A helical minibinder for a nuclear transport factor 2 family protein

The surface covered by this binder is a hydrophobic patch assembled from strands, helices and loops, with charged side chains around its rim. It belongs to a nuclear transport factor 2 family protein from Piscirickettsiaceae, and the 63-residue binder lay across it as two helices joined by a loop.

Target sequence: MANHQRALNDYVSLYETMNLGDLGHLERFFASNARFKDPFNDVQGLDKIQRVFENMFSDLDYPTFSVDEAYLNDDIAYLKWRFNAQLKGKQILIVGLSRVVFNDQGLVSEHIDYWDASEQFYMKLPIIGAVLRFVQRKVSAS

Starting binder: SIEDERDRELLEQAEDDYAYIKAFAGGPYATGPHAELARRLMAFLRRFRAELRRRLRRRRAAR

Computed backbone of the complex, before any changes:
Amino acid sequence: MANHQRALNDYVSLYETMNLGDLGHLERFFASNARFKDPFNDVQGLDKIQRVFENMFSDLDYPTFSVDEAYLNDDIAYLKWRFNAQLKGKQILIVGLSRVVFNDQGLVSEHIDYWDASEQFYMKLPIIGAVLRFVQRKVSAS
Amino acid sequence: SIEDERDRELLEQAEDDYAYIKAFAGGPYATGPHAELARRLMAFLRRFRAELRRRLRRRRAAR
């Protein structure tokens, strides 16, 4: 039986230190048929997971995860993190949670991100966000 | 002019919105309701940017 605490520690370390060079070695951390899901992506397979991260690194400047809290119960971990990046010199901050499942070999078989895309992404956009902020005001009691 | 500066600012904002949406939701494997919304918003932003560029060109030609 794999040591899931060690697997979690290695996965957190990957997340906090990841760079483009690491994307060629994801098989060390993910099962070949792993599922990765976030608000915009739901993919299965290591090659697709690699593409998702490659697109992120290609489109954003200085993407960085910081893992604030990590909780393990048997083969399931819950992570609370902050994601920081820049795009065109402007800061992006996303706070989220992940549910991560490890298989018997200590590899991630499932990773699901939970974060509020409306509040933390769409509403912060100059054009699109202005529309959403107007709609939000109309439905709020005040 | 004041009008030109406002349209340039809106154009920059629309380009920023487009880039942000593309970075998170523009990948080839994006799927589901959020990905569909993102594609529709990107299409709107392309049309909006094109209109802003047309307005700027038209006012420049009028000078």

All structures and outcomes here were predicted rather than measured, so real binding may differ. Each round altered the template, meaning the best design up to that point.

Round one changed tyrosine 20 to isoleucine in the binder's first helix, where the ring lay against target Leu87, Ile92, Phe121 and Leu125. This was a predicted gain and became the template. Isoleucine kept all those partners, suggesting that a compact hydrophobic side chain served the patch without the ring's bulk or hydroxyl.

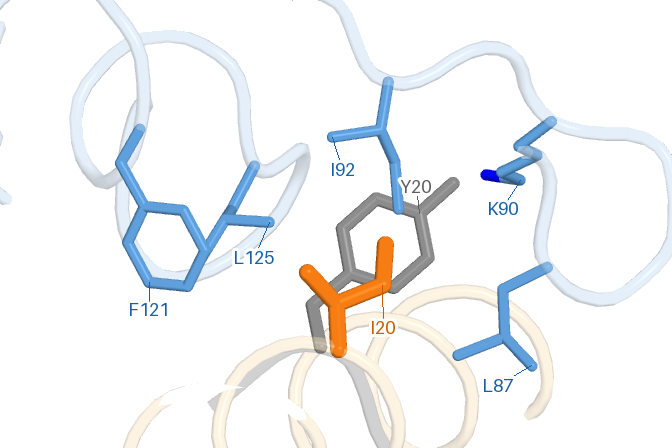
Tyrosine 20 (gray) to isoleucine (orange), with target residues including Leu87, Ile92, Phe121 and Leu125 in blue. Each close-up shows one of several predicted models, with close polar atoms joined by dashes; the description keeps to bonds found in a majority of the models.

Round two changed phenylalanine 24 to tyrosine and, in the loop, tyrosine 29 to histidine. The phenylalanine sat among target Phe40, Leu60, Phe83, Ile92, Ile94 and Phe121, while Tyr29 touched target Val43, Lys48 and Arg51. The pair was predicted to bind more weakly and was dropped. Tyr24 kept its neighbours, but His29 only hydrogen-bonded to Arg51, and binder Thr31 lost its backbone bond to Phe40. A buried hydroxyl or a loosened loop could have been responsible.

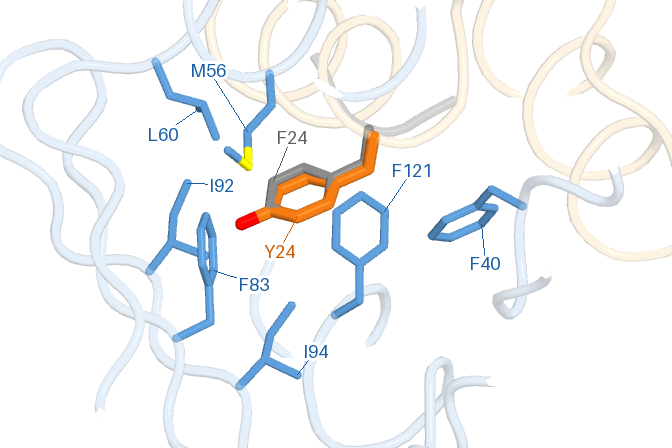
Phenylalanine 24 to tyrosine, among target Phe40, Leu60, Phe83 and Phe121.

Next came aspartate 16 to glutamate, at the salt bridges to target Lys88 and Lys90, with phenylalanine 24 to methionine in the hydrophobic pocket. Predicted binding was about the same, and the template stayed. Glu16 only grazed Lys90, and Met24 missed target Phe83 and Ile94. The contacts do not explain why these losses cost so little.

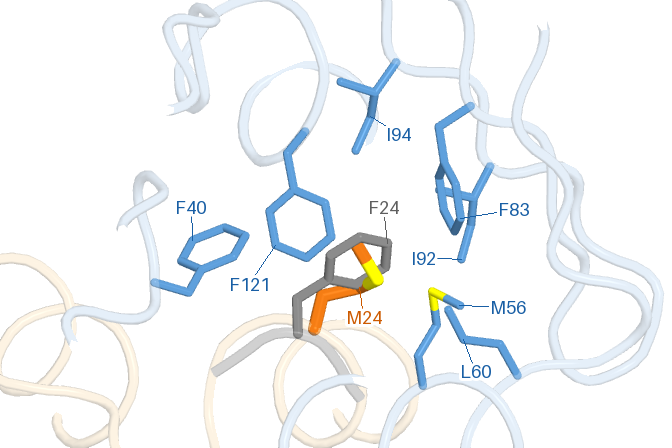
Phenylalanine 24 to methionine, with target Phe40, Phe83, Ile94 and Phe121.

Round four changed aspartate 17 to methionine. This first-helix aspartate touched target Leu125 and hydrogen-bonded to the backbone of Ile127 and Ile128. By the model, the variant was less likely to bind, and it was set aside. Methionine covered the same stretch without those bonds, probably leaving the start of a target helix uncapped.

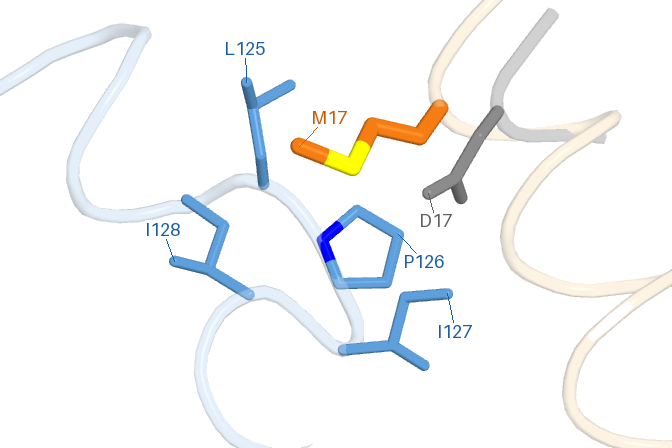
Aspartate 17 to methionine, beside target Leu125 through Ile128.

Round five combined glutamine 13 to glycine with threonine 31 to asparagine. The glutamine rested on target Pro126 and Ile127; the loop threonine touched target Asp42 and shared a backbone hydrogen bond with Phe40. Predicted to bind more tightly, this design became the template. Asn31 kept both contacts and added a bond to the Asp42 backbone, while Gly13 hardly reached its neighbours. The extra bond may have steadied the loop, though neither change was tested alone.

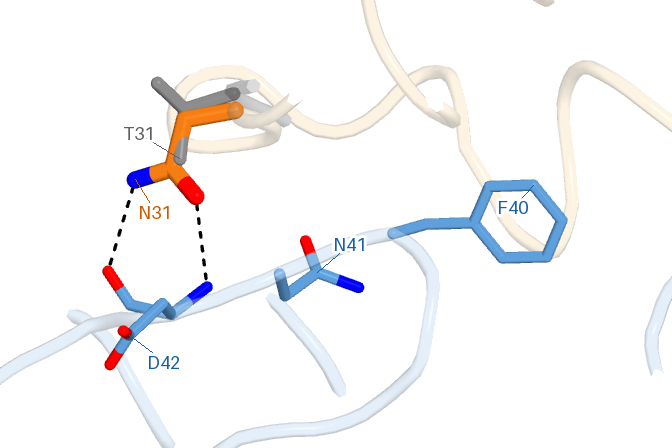
Threonine 31 to asparagine, beside target Phe40, Asn41 and Asp42.

Round six changed aspartate 17 to asparagine at the helix cap, and alanine 30 to methionine where the loop brushed target Phe40 and Asn41. The predicted loss was large, and neither was kept. The binder could not be placed reliably, so there were no contacts to interpret. The lost charge or the bulkier loop might have mattered.

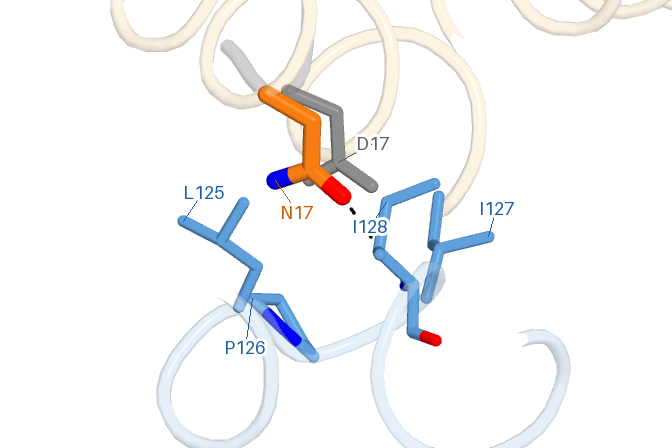
Aspartate 17 to asparagine, with target Leu125 through Ile128.

In round seven, phenylalanine 24 to leucine altered only the residue in the pocket, whose contacts now included target Met56. The result was expected to be a much weaker binder and was discarded. Leucine reached only target Ile92 and Phe121, apparently too short to span a space that the longer, flexible methionine had partly filled.

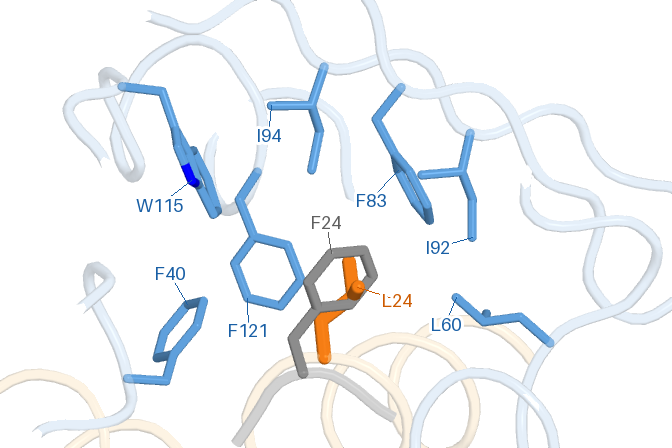
Phenylalanine 24 to leucine, with target Phe40, Phe83, Ile92 and Phe121.

Round eight paired aspartate 17 to tryptophan, again at the cap, with glycine 26 to leucine, where the first helix ended close to target Asn55. This was predicted to be very harmful, leaving the template in place. Trp17 lay on target Lys124, Leu125 and Pro126 without the backbone bonds, and Leu26 found no lasting partner. Binder Ile20 and Ile21 both lost Leu125, perhaps pushed away by the indole.

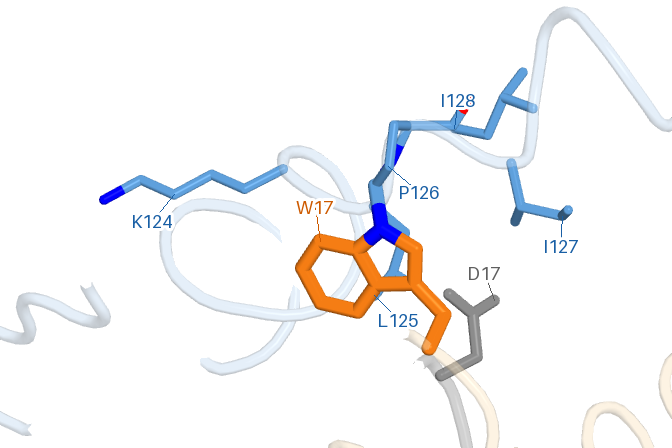
Aspartate 17 to tryptophan, beside target Lys124 through Ile128.

Round nine changed histidine 34 to phenylalanine in the second helix. The histidine touched target Pro39 and Phe40 and hydrogen-bonded to Tyr122. A predicted loss followed, so histidine stayed. Phenylalanine kept the packing and added target Ala117, but the bond to Tyr122 now involved backbone, suggesting that the polar ring had been worth more than extra hydrophobic surface.

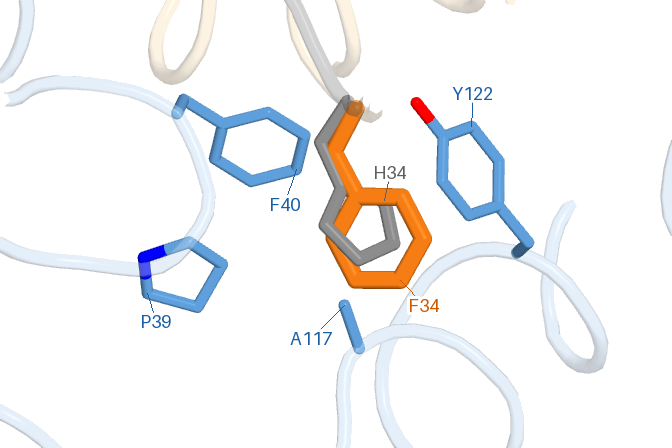
Histidine 34 to phenylalanine, with target Pro39, Phe40, Ala117 and Tyr122.

Round ten changed isoleucine 21 to glutamate, where the first helix met target Phe121 and Leu125. It was predicted to bind more weakly and was not kept. Glutamate reached both residues, but presumably paid for holding a charge against hydrophobic side chains.

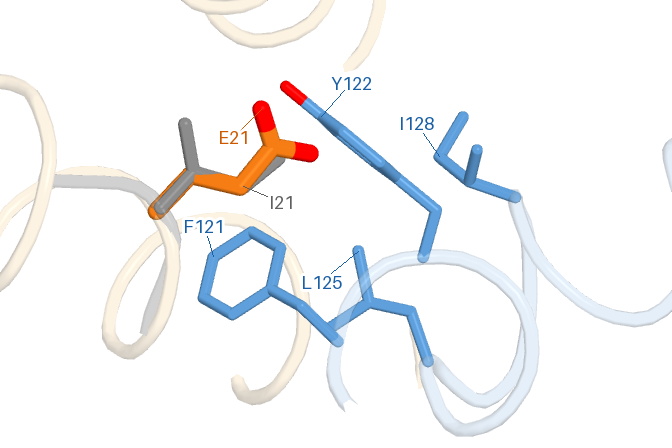
Isoleucine 21 to glutamate, near target Phe121 and Leu125.

Isoleucine 21 to valine followed, at the same contact with target Phe121 and Leu125. The model made this design far less likely to bind, and isoleucine remained. Valine lost Leu125, which glutamate had retained. Reach therefore seemed important, although the penalty was striking for a single carbon.

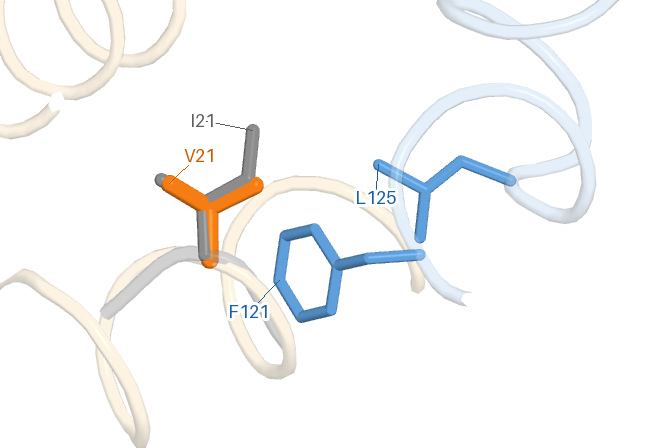
Isoleucine 21 to valine, near target Phe121 and Leu125.

Round twelve changed aspartate 16 to methionine and tyrosine 29 to glutamate. The aspartate formed salt bridges with target Lys88 and Lys90, and the tyrosine leaned on target Lys48 and Arg51. Together they were predicted to be helpful, and both entered the template. Met16 lay along Lys88, Lys90 and target Pro126, while Glu29 kept its neighbours, added target Val52 and formed a salt bridge with Arg51. Either the hydrophobic packing or the new charge pair could account for the gain.

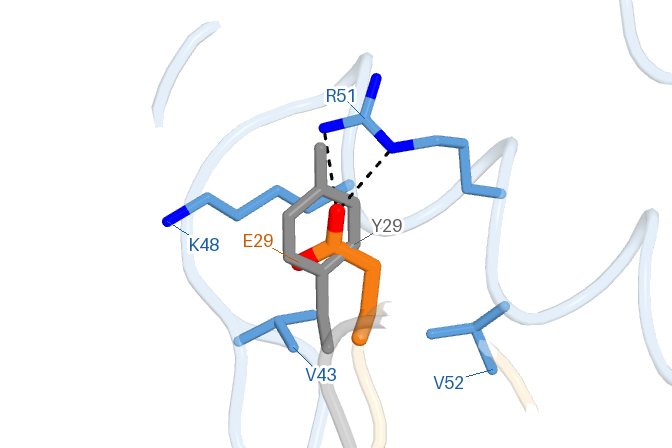
Tyrosine 29 to glutamate, with target Val43, Lys48, Arg51 and Val52.

Round thirteen changed phenylalanine 48 to valine, at a second-helix position that only skimmed target Ile127. Expected to be a weaker binder, the variant was dropped. Valine made no consistent target contact. So small a difference explains little, and the ring may also have supported the binder's own fold.

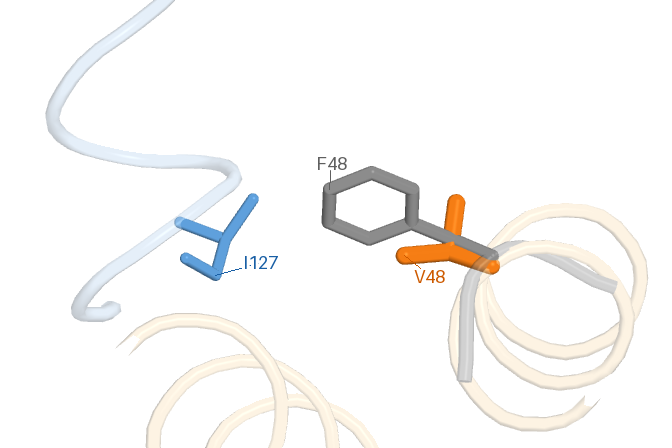
Phenylalanine 48 to valine, with target Ile127.

Round fourteen changed arginine 6 to isoleucine and methionine 42 to arginine, one in each helix and neither in regular contact with the target. The pair was predicted to be harmless, but did not replace the template. Both new side chains also stayed off the interface, which probably explains the indifference.

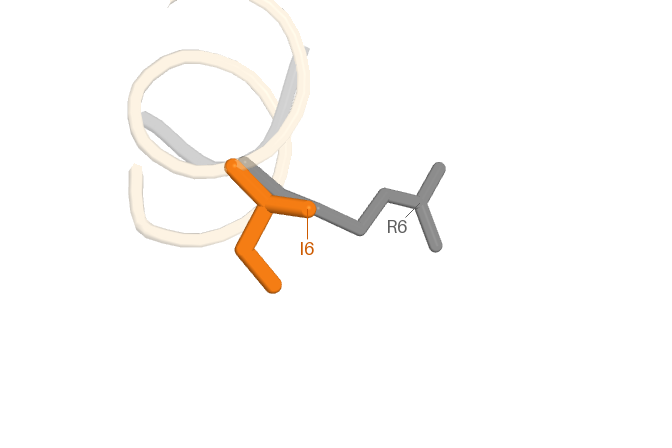
Arginine 6 to isoleucine, with no target residue near enough to show.

Round fifteen joined aspartate 17 to leucine with asparagine 31 to histidine, replacing side chains bonded to the target backbone at Ile127, Ile128 and Asp42. This brought a large predicted loss, and neither was retained. The binder shifted, with Leu17 merely brushing target Phe121 and Lys124, and His31 keeping only the backbone bond to Phe40. Removing both polar anchors probably let it slide.

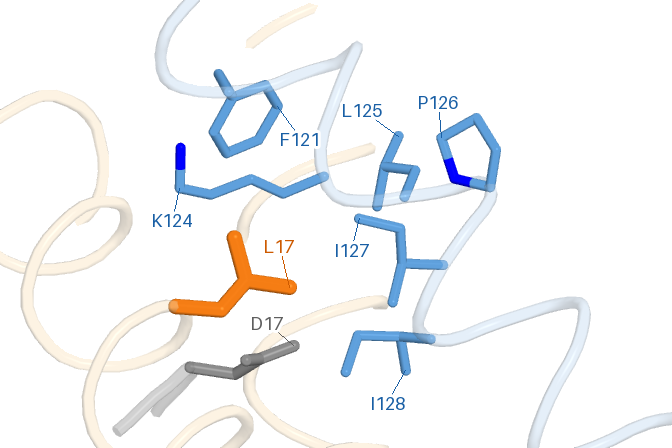
Aspartate 17 to leucine, with target Phe121 and Lys124 through Ile128.

Round sixteen changed aspartate 17 to glutamate, alone, at the cap on target Ile127 and Ile128. Predicted binding weakened, so aspartate stayed. Glutamate preserved the backbone bonds, but binder Leu41 lost target Tyr122. The longer side chain may have held the binder at a less favourable distance.

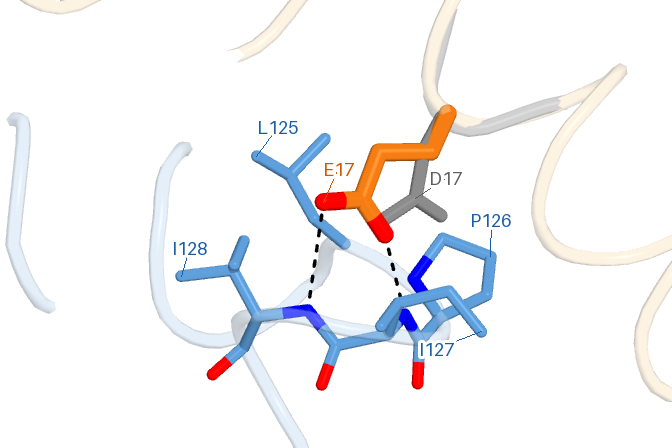
Aspartate 17 to glutamate, beside target Leu125 through Ile128.

Round seventeen changed leucine 10 to valine, at a glancing contact with target Ile127, and phenylalanine 24 to tyrosine in the pocket. The design was less likely to bind, by the model, and was set aside. Val10 still grazed Ile127, whereas Tyr24 lost target Met56 and Phe83. A poorly accommodated hydroxyl would fit both tyrosine rounds, though neither isolated it.

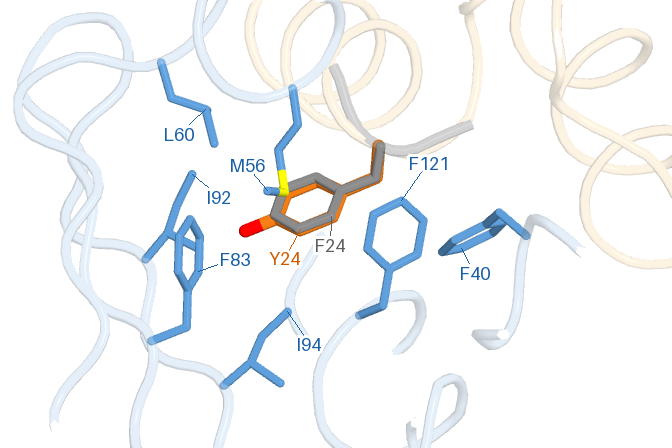
Phenylalanine 24 to tyrosine, with target Phe40, Met56, Phe83 and Phe121.

Round eighteen changed methionine 16 to valine and glutamate 29 to tryptophan. The methionine touched target Lys88, Lys90 and Pro126, and the glutamate target Lys48, Arg51 and Val52. The combination was predicted to be harmful and was not kept. Val16 held the same partners, while Trp29 exchanged Val52 for target Val43 and gave up the Arg51 salt bridge, a plausible but unproven cause.

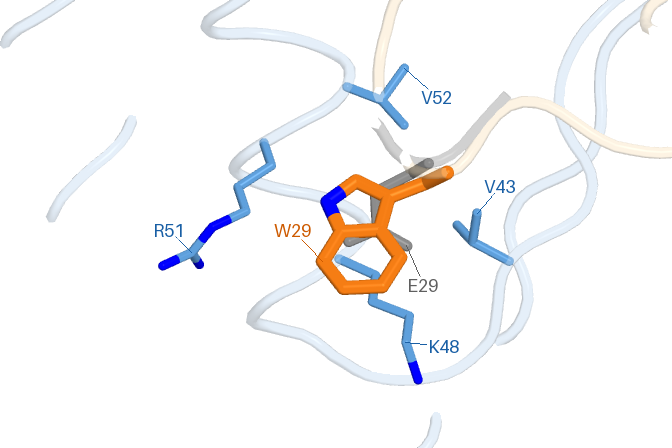
Glutamate 29 to tryptophan, with target Val43, Lys48, Arg51 and Val52.

The best design was the template from round twelve, carrying Gly13, Met16, Ile20, Glu29 and Asn31. It had a confidently modelled interface and was predicted to be far more likely to bind than the starting design.

Final binder: SIEDERDRELLEGAEMDYAIIKAFAGGPEANGPHAELARRLMAFLRRFRAELRRRLRRRRAAR

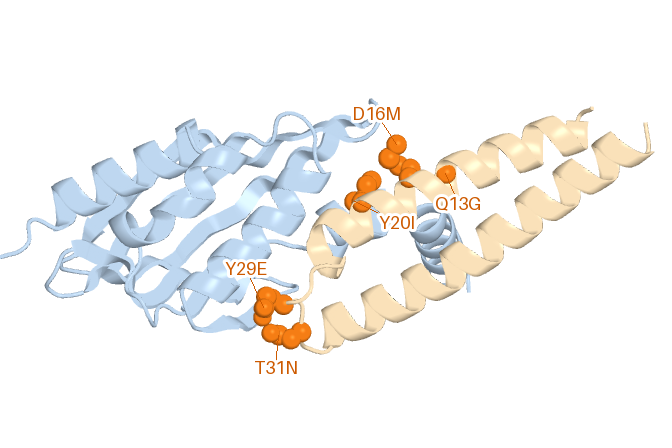
The final complex, with the target pale blue, the binder pale orange and side chains that differ from the start as orange spheres.

The predictions favour a hydrophobic centre on the binder's first helix: Phe24 filling the pocket around target Phe40, Phe83 and Phe121, with isoleucines at 20 and 21 reaching target Phe121 and Leu125. Around it they favour well-placed polar groups, above all binder Asp17 against the backbone of target Ile127 and Ile128, and binder His34 beside target Tyr122. On the evidence of paired changes, they also favour an asparagine at 31 for the target's Asp42 backbone, a glutamate at 29 for its Arg51, and a methionine at 16 along its lysines. They argue against replacing binder Asp17, even with glutamate, against leucine and probably tyrosine at 24, against a shorter or acidic residue at 21, and against phenylalanine at 34 or valine at 48.